Nanobody design against an HD domain-containing protein

The target is an HD domain-containing protein from Actinomycetota, and the sequence used here may be a single domain of it. The site is a mostly helical surface where a segment near the N terminus lies beside the C-terminal part of the chain. The binder is a 114-residue nanobody (VHH). All structures and effects on binding described here come from computer prediction, and none has been measured in a laboratory.

Target sequence: MGVHVGDLLRTIEEWGEVGDRRSELRLLALVHDSLKFQVSNRLPKAGRNDHAVRARLFAEDYTDDERLLSTIEQHDRPYQIWRRLRRAGRPDERAFARMLESVPDLSLFLRFVELDGSTAGKNPEPVDWFRGELRRRRPV

Starting nanobody sequence: DVQLQESGGGLVQAGGSLRLSCAASGSDLDNLLSGWWRQAPGKEREFVARIDVLGVITLADSVKGRFTISIDSAENTLALQMNRLKPEDTAVYYCFAYESRNYWGQGTQVTVSS

Backbone model:
Amino acid sequence: MGVHVGDLLRTIEEWGEVGDRRSELRLLALVHDSLKFQVSNRLPKAGRNDHAVRARLFAEDYTDDERLLSTIEQHDRPYQIWRRLRRAGRPDERAFARMLESVPDLSLFLRFVELDGSTAGKNPEPVDWFRGELRRRRPV
Amino acid sequence: DVQLQESGGGLVQAGGSLRLSCAASGSDLDNLLSGWWRQAPGKEREFVARIDVLGVITLADSVKGRFTISIDSAENTLALQMNRLKPEDTAVYYCFAYESRNYWGQGTQVTVSS
């Protein structure tokens, strides 16, 4: 278990997460850390059989909960969309919409993205942007 | 920086109601994760309620059906309506908000007499 996951687990406790949400975030942190060292022998190494598919397939060894699986699969997507926005000067609205459609528990998803983005040395702008976009898109 | 100030605590008889308020400055509560924690003498601080930026409310099991959390956007205040109070609800109640880090109020005492 790497030093990074220890930081995430400590942050969850510092945030005061409780109950099911605490358990869900702790599982996500552990799976996320294990993914960094996983050899992809269970995934074909072709084309779009890529990090997202491999991450989800790995996580399926630990949970059947689609909320958790979709969170692992999609957790880098906010950063990727933010980077394209910075490069292109305009938001990729279709990519953002597809990401939201892929995540059944948006509150959990946001919390994990915030957790993953909280580690020392990370640029806070992608997470701050994502949070703002979710707030702006919230039904009245 | 977000600043939080609780009010509305006091002494109330078991079965009664009390409404706590938390005034926020420095940021709009509508853009924050915010909520309430409490700490009874000799016990660890425990979660009571929160509302996230999506409007999703989470309540501790011990207060479900009795407590309601809400935001007044015009006044930028977070409220906790506490009904059917029990002696076990006696604690210092803390307002919190999250924006990259946690911000805490100073707390307000709630005492429920039997």
């Amino acid at each position: 278990m790497g030093v990074h996951v220890g930081d995430l687990l400590r942050t969850i406790e510092e945030w005061g997460e409780v109950g099911d949400r605490r358990s869900e975030l702790r599982l996500l942190a552990l799976v996320h850390d294990s993914l960094k060292f996983q050899v992809s022998n269970r995934l074909p190494k072709a084309g779009r059989n890529d990090h997202a598919v491999r991450a989800r397939l790995f996580a399926e060894d630990y949970t059947d909960d689609e909320r958790l699986l979709s969170t692992i699969e999609q957790h880098d997507r906010p950063y990727q969309i933010w980077r394209r926005l910075r490069r292109a000067g305009r938001p990729d609205e279709r990519a953002f919409a597809r990401m939201l459609e892929s995540v059944p528990d948006l509150s959990l998803f946001l919390r994990f993205v915030e957790l993953d983005g909280s580690t020392a040395g990370k640029n806070p702008e992608p997470v701050d942007w994502f949070r703002g976009e979710l707030r702006r898109r919230r039904p009245v | 920086d977000v600043q939080l100030q609780e009010s509305g605590g006091g002494l109330v008889q078991a079965g009664g109601s009390l409404r706590l308020s938390c005034a926020a400055s420095g940021s709009d509560l509508d853009n924050l994760l915010s909520g309430w924690w409490r700490q009874a003498p000799g016990k660890e601080r425990e979660f009571v309620a929160r509302i996230d930026v999506l409007g999703v409310i989470t309540l501790a099991d011990s207060v479900k059906g009795r407590f309601t959390i809400s935001i007044d956007s015009a006044e930028n205040t977070l409220a906790l309506q506490m009904n059917r109070l029990k002696p076990e609800d006696t604690a210092v109640y803390y307002c919190f908000a999250y924006e990259s880090r946690n911000y805490w109020g100073q707390g307000t005492q709630v005492t429920v007499s039997s």

Residues are numbered sequentially along each chain, not by an antibody scheme. On the target, the site takes in helical residues from T11 to W15, the loop that follows, helical stretches from L106 to R135, and loop residue R138.

In the starting model, the binder's CDR1 forms a salt bridge from D30 to target R135. In CDR2, R50 pairs with target E17, D52 hydrogen bonds to target S107, and V53 and L54 lie against the C-terminal part of the site. In CDR3, Y98 rests on target W15 and N102 hydrogen bonds to the backbone of target E14. Framework residues W37 and F47 meet target G16 and V18.

Every replacement is made in the binder. Each trial is compared with the parent sequence, meaning the best design up to that point.

Trial 1. N31F and L33P, both in CDR1, leave predicted binding about unchanged. N31 only grazes target R131 and R135, whereas F31 lies against G132 and R135. L33 has a faint contact with target R111, and P33 rests on R131 instead. Binder L54 and V56 also settle against target L110 and S107, respectively. The added contacts bring no net benefit, and the effects of the two replacements cannot be separated. Neither is kept.

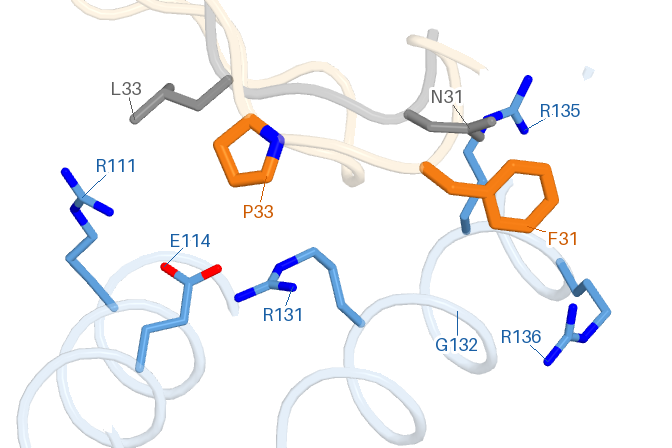
N31F and L33P near target R111, R131, G132 and R135, with old side chains in gray, new ones in orange and target residues in blue. Here and below, any dashes link polar atoms that lie close in one sampled model; the text goes by what most predictions agree on, which may be fewer bonds.

Trial 2. L54I, in CDR2, gives a predicted loss. L54 sits against target L106, S107 and L134, a largely hydrophobic patch. With isoleucine, the binder cannot be placed reliably, so there are no new contacts to compare. The two side chains are the same size, but isoleucine branches closer to the backbone, which may fit the patch or the loop less well. L54 stays.

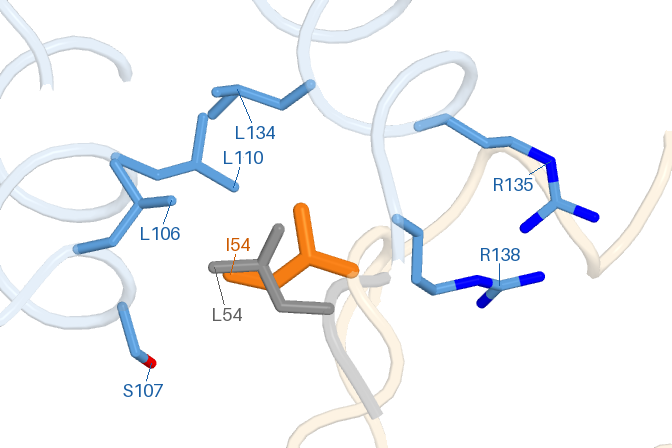
L54I with target L106, S107, L110 and L134.

Trial 3. Y98L, in CDR3, makes a poorer predicted binder. Y98 lies against the indole ring of target W15, and the leucine variant has no dependable modelled position on the target. Leucine is hydrophobic but lacks a flat aromatic face, so greasiness alone may not be enough beside this tryptophan. The parent sequence stands.

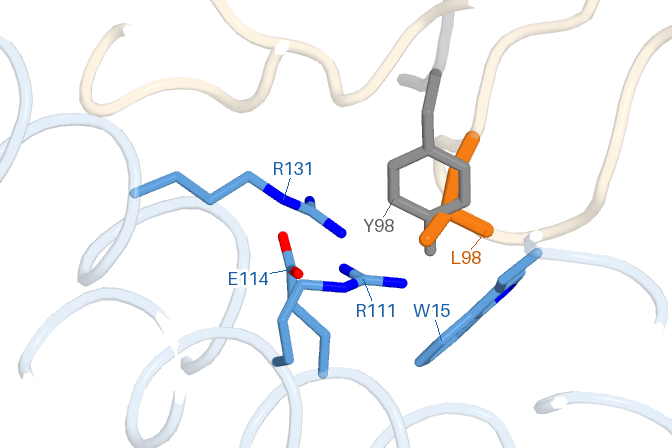
Y98L with target W15, R111, E114 and R131.

Trial 4. With Y98K, predicted binding is greatly reduced. The ring that meets target W15 gives way to a flexible, positively charged chain, and the arrangement of the complex is again uncertain. Removing the ring while bringing a charge near target R111 and R131 could explain why lysine fares worse than leucine. It is discarded.

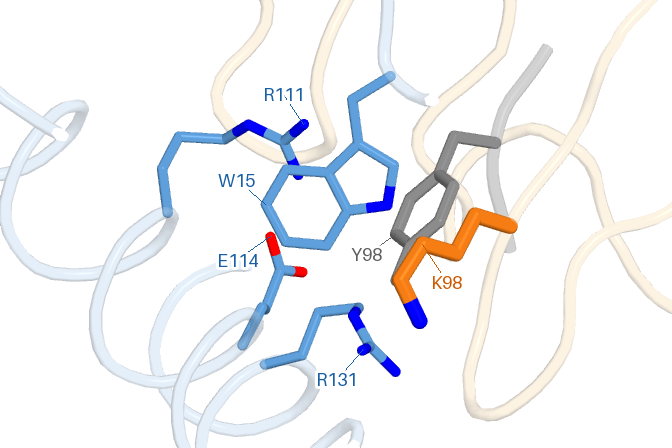
Y98K with target W15, R111, E114 and R131.

Trial 5. S34A in CDR1 and Y98F in CDR3 together give a predicted gain. Position 34 has no consistent contact with the target as either serine or alanine. F98 keeps the contact with target W15 and extends it to T11 and S118. Elsewhere, binder N31 gains a backbone hydrogen bond to target R131, L33 meets W15 and W37 meets E14, while D52 loses its hydrogen bond to S107.

A ring without the hydroxyl may seat more closely, although this trial alone cannot divide the credit between the replacements. Both enter the parent sequence.

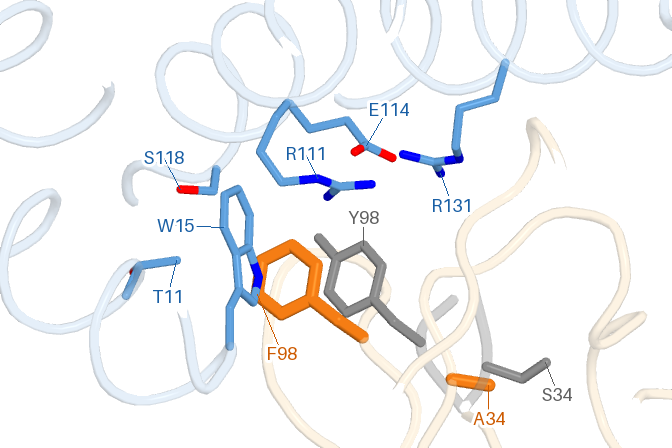
Y98F and S34A with target T11, W15, R111 and S118.

Trial 6. V56Q in CDR2, combined with F98S in CDR3, is predicted to bind worse. Q56 hydrogen bonds to target S107, which V56 only brushes, and binder D52 recovers its own bond to that serine. S98 hydrogen bonds to target W15 but gives up the ring's packing against T11, W15 and S118. The contacts that binder N31, L33 and W37 gained in trial 5 also disappear. The new polar bonds apparently do not make up for the lost packing, though neither replacement is tested alone. Both are dropped.

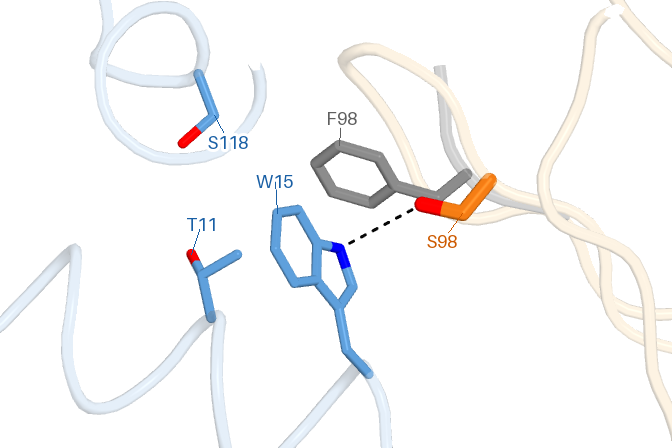
F98S with target T11, W15 and S118.

Trial 7. G55Y, in CDR2, makes no appreciable difference to predicted binding. G55 hardly reaches target R138, while the tyrosine lies against it, as aromatic rings often do with arginine. However, the salt bridge between binder D30 and target R135 is lost, and the two changes may offset each other. The parent sequence keeps G55.

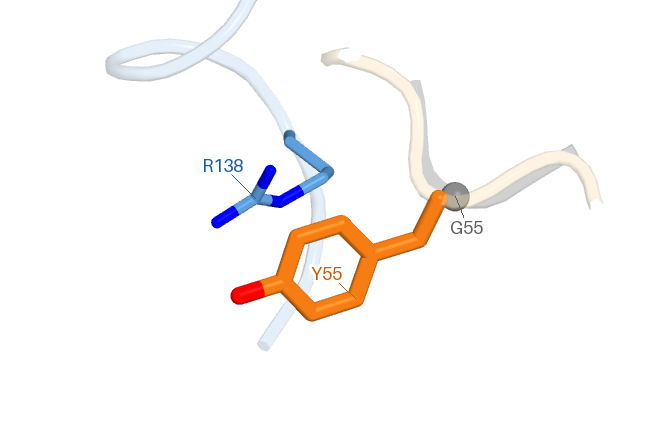
G55Y with target R138.

Trial 8. L33Y, in CDR1, produces a large predicted loss. L33 fits against target W15 and R111, and with tyrosine no trustworthy model of the complex emerges. The space between these large target side chains may be too tight for a long, rigid ring with a polar tip. That would be consistent with the compact proline being tolerated, alongside N31F, in trial 1. L33 is retained.

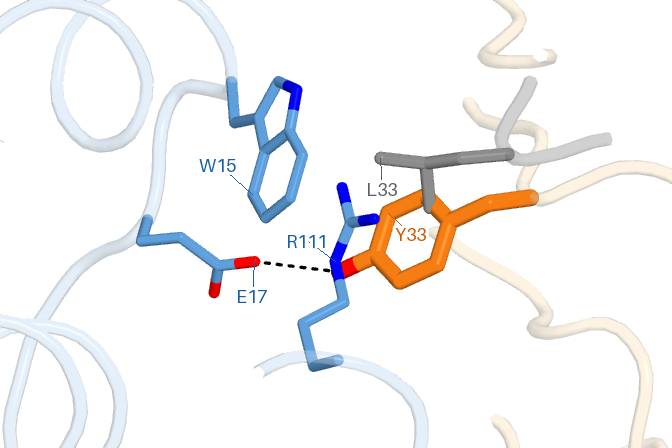
L33Y with target W15, E17 and R111.

Trial 9. N102R, in CDR3, yields a much poorer predicted binder. In the parent sequence, N102 now makes only glancing contact with target E14 and W15. Arginine could in principle pair with the glutamate, but the binder's position becomes unresolved. The long side chain may simply lack room here. It is not carried forward.

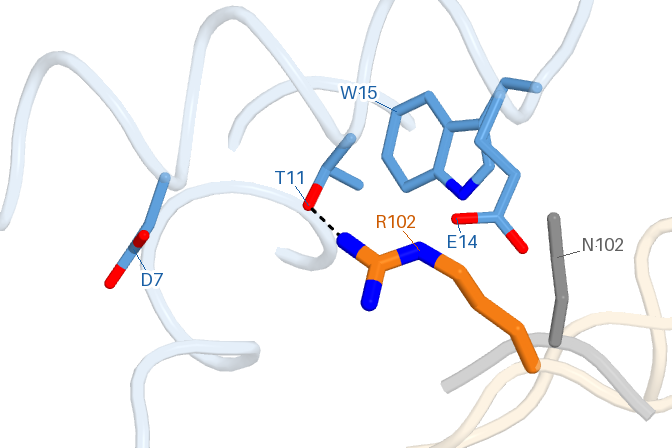
N102R with target D7, T11, E14 and W15.

Trial 10. With N102S, predicted binding is greatly improved. The serine hydrogen bonds to target E14, which the asparagine only skims. Binder W37 gains a hydrogen bond to the backbone of E14, and binder E99 forms a salt bridge with target R131. A short hydroxyl side chain probably lets CDR3 and the neighbouring framework sit closer, which would also fit the result with arginine. S102 joins the parent sequence.

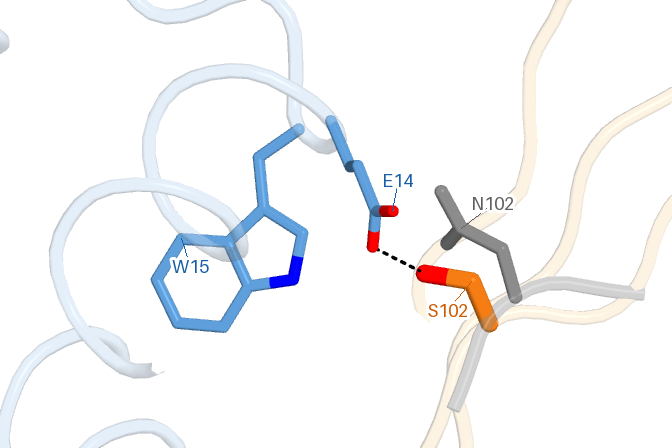
N102S with target E14 and W15.

Trial 11. N31L, in CDR1, makes a better predicted binder. The backbone hydrogen bond to target R131 persists, and the leucine adds packing against R135. Although arginine ends in a charge, its stem offers a nonpolar surface, which leucine is likely to cover better than asparagine does. L31 is carried forward.

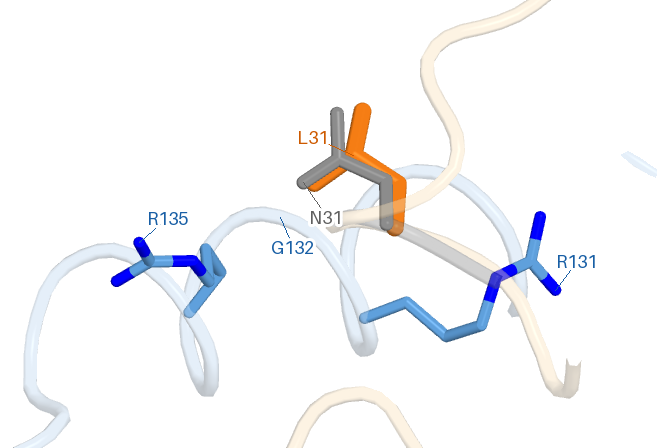
N31L with target R131, G132 and R135.

Trial 12. L31F in CDR1 and S102N in CDR3 together give a large predicted loss. F31 keeps the backbone bond to target R131 and the contact with R135, and also touches G132. N102 gives up serine's hydrogen bond to target E14 and makes only slight contact with E14 and W15. Binder F96 loses its packing against those same residues, and the salt bridge from binder E99 to target R131 breaks. This partly reverses trial 10, suggesting that position 102 accounts for much of the loss. Neither replacement is kept.

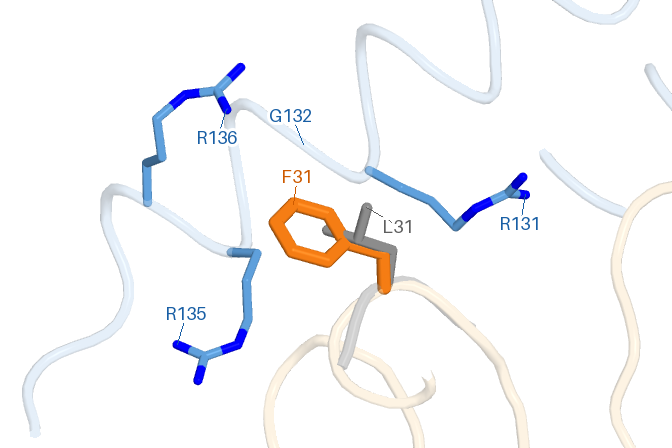
L31F with target R131, G132, R135 and R136.

Trial 13. L31F on its own is predicted to bind worse. As before, phenylalanine preserves leucine's contacts with target R131 and R135 and adds G132, so the contacts do not explain the loss. The ring may be too bulky to sit comfortably against this helix. The drop is smaller than in trial 12, which supports a separate cost for S102N. L31 stays.

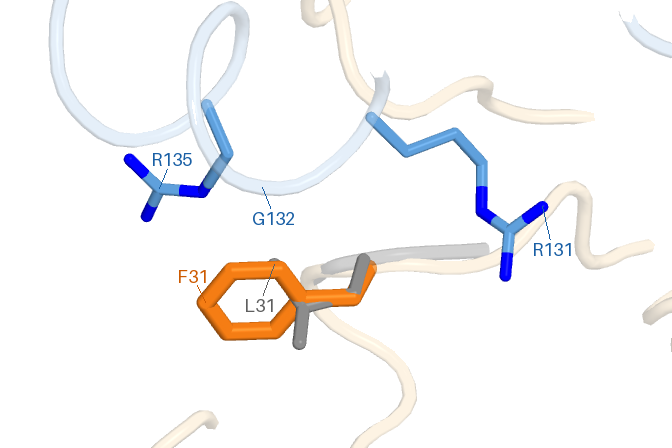
L31F with target R131, G132 and R135.

Trial 14. F98Y, in CDR3, reduces predicted binding. Tyrosine still meets target T11 and W15 but no longer rests against S118. Binder W37 loses its contact with target E13 and its hydrogen bond to the E14 backbone, and binder F96 comes away from E14. The extra hydroxyl seems to disturb the seating of this whole face. This single reversal shows that the predictions prefer phenylalanine here, while the contribution of S34A remains unknown. F98 is retained.

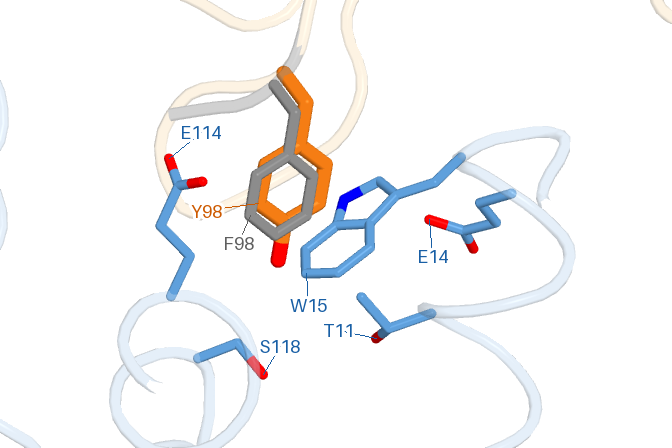
F98Y with target T11, E14, W15 and S118.

Trial 15. After D30Q, in CDR1, predicted binding is essentially the same. D30 lies against target R135 and forms a salt bridge with it, whereas Q30 makes a hydrogen bond to it. A neutral polar partner appears sufficient, perhaps because water weakens a charge pair at the rim of the site. The parent sequence keeps D30.

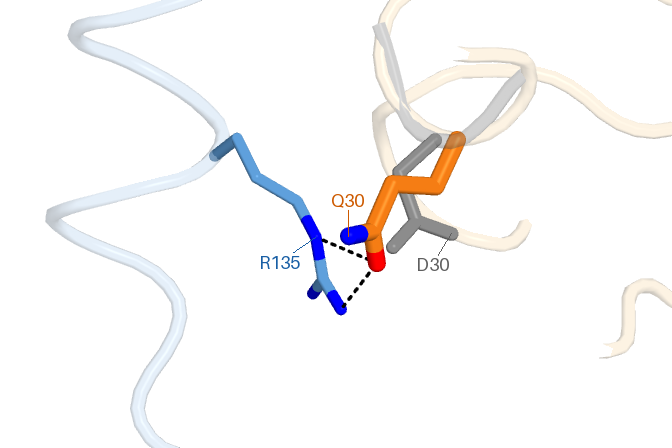
D30Q with target R135.

Trial 16. D52S, in CDR2, is predicted to bind far worse. In the parent sequence, D52 forms a salt bridge with target R111. Serine loses that bridge and has only a marginal contact with target R138. Unlike the pair at position 30, this one appears important, possibly because R111 lies next to the binder's hydrophobic contacts and needs a countercharge there. D52 stays.

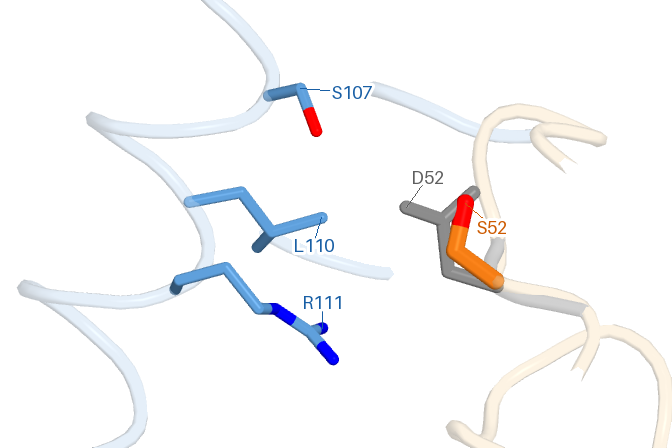
D52S with target S107, L110 and R111.

Trial 17. L54M in CDR2 and F96N in CDR3 greatly reduce predicted binding. L54 contacts target L106, S107, L110 and L134, but methionine keeps only L106 and L134. F96 lies against target E14 and W15, while asparagine makes no lasting contact. Binder L33 also leaves W15, and W37 loses its contact with E13 and its bond to the E14 backbone. Binder D52 regains a hydrogen bond to target S107. Packing thins on both sides of the site, so the loss cannot be assigned to either replacement alone. Both are discarded.

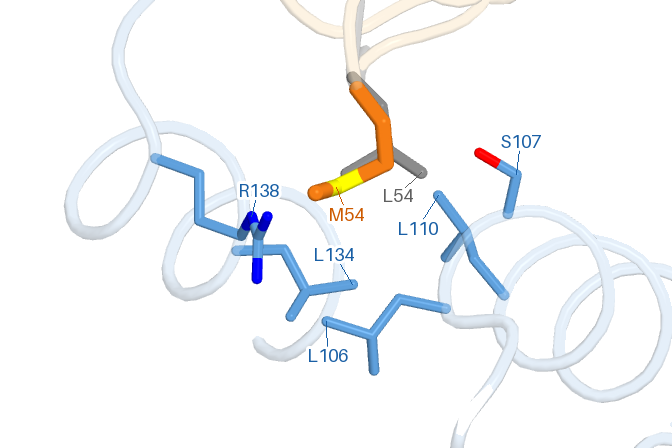
L54M with target L106, S107, L110 and L134.

The best design overall is the one from trial 11, carrying N31L, S34A, Y98F and N102S. It is a far better predicted binder than the starting nanobody, and its interface is modelled with confidence.

Final nanobody sequence: DVQLQESGGGLVQAGGSLRLSCAASGSDLDLLLAGWWRQAPGKEREFVARIDVLGVITLADSVKGRFTISIDSAENTLALQMNRLKPEDTAVYYCFAFESRSYWGQGTQVTVSS

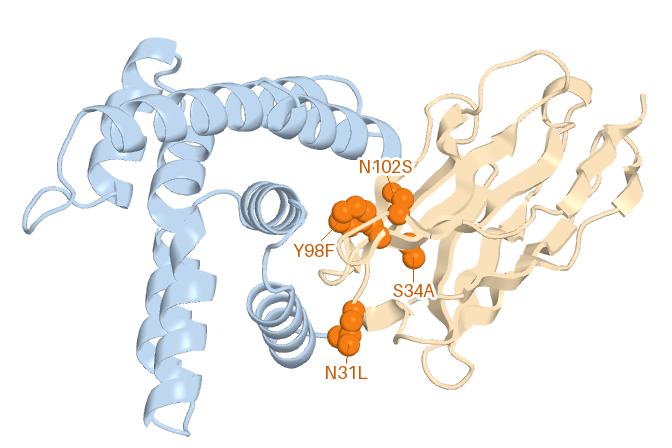
The whole final complex, with the target in pale blue, the binder in pale orange and the side chains that differ from the start as orange spheres.

Against this target, the predictions favor a binder that closely surrounds target E14 and W15. Binder position 98 does best with phenylalanine, and position 102 with a small serine that hydrogen bonds to E14. Binder L33 and F96 add hydrophobic cover for W15, while W37 bonds to the E14 backbone and R50 pairs with target E17.

On the other side of the site, the predictions favor leucine at binder position 54 against target L106, L110 and L134, with V53 beside it, and leucine at position 31 against target R135. Acidic binder residues meet the target's arginines. D52, paired with R111, has the clearest support, and E99 pairs with R131 despite lying near the like-charged target D128. Position 30 accepts either aspartate or glutamine.

The predictions disfavor extra bulk at binder positions 31, 33 and 102, isoleucine at 54, loss of the charge at 52, and a tyrosine or nonaromatic side chain at 98. Added contacts alone are a poor guide, and the predicted gains come from modest changes in side chain size and polarity.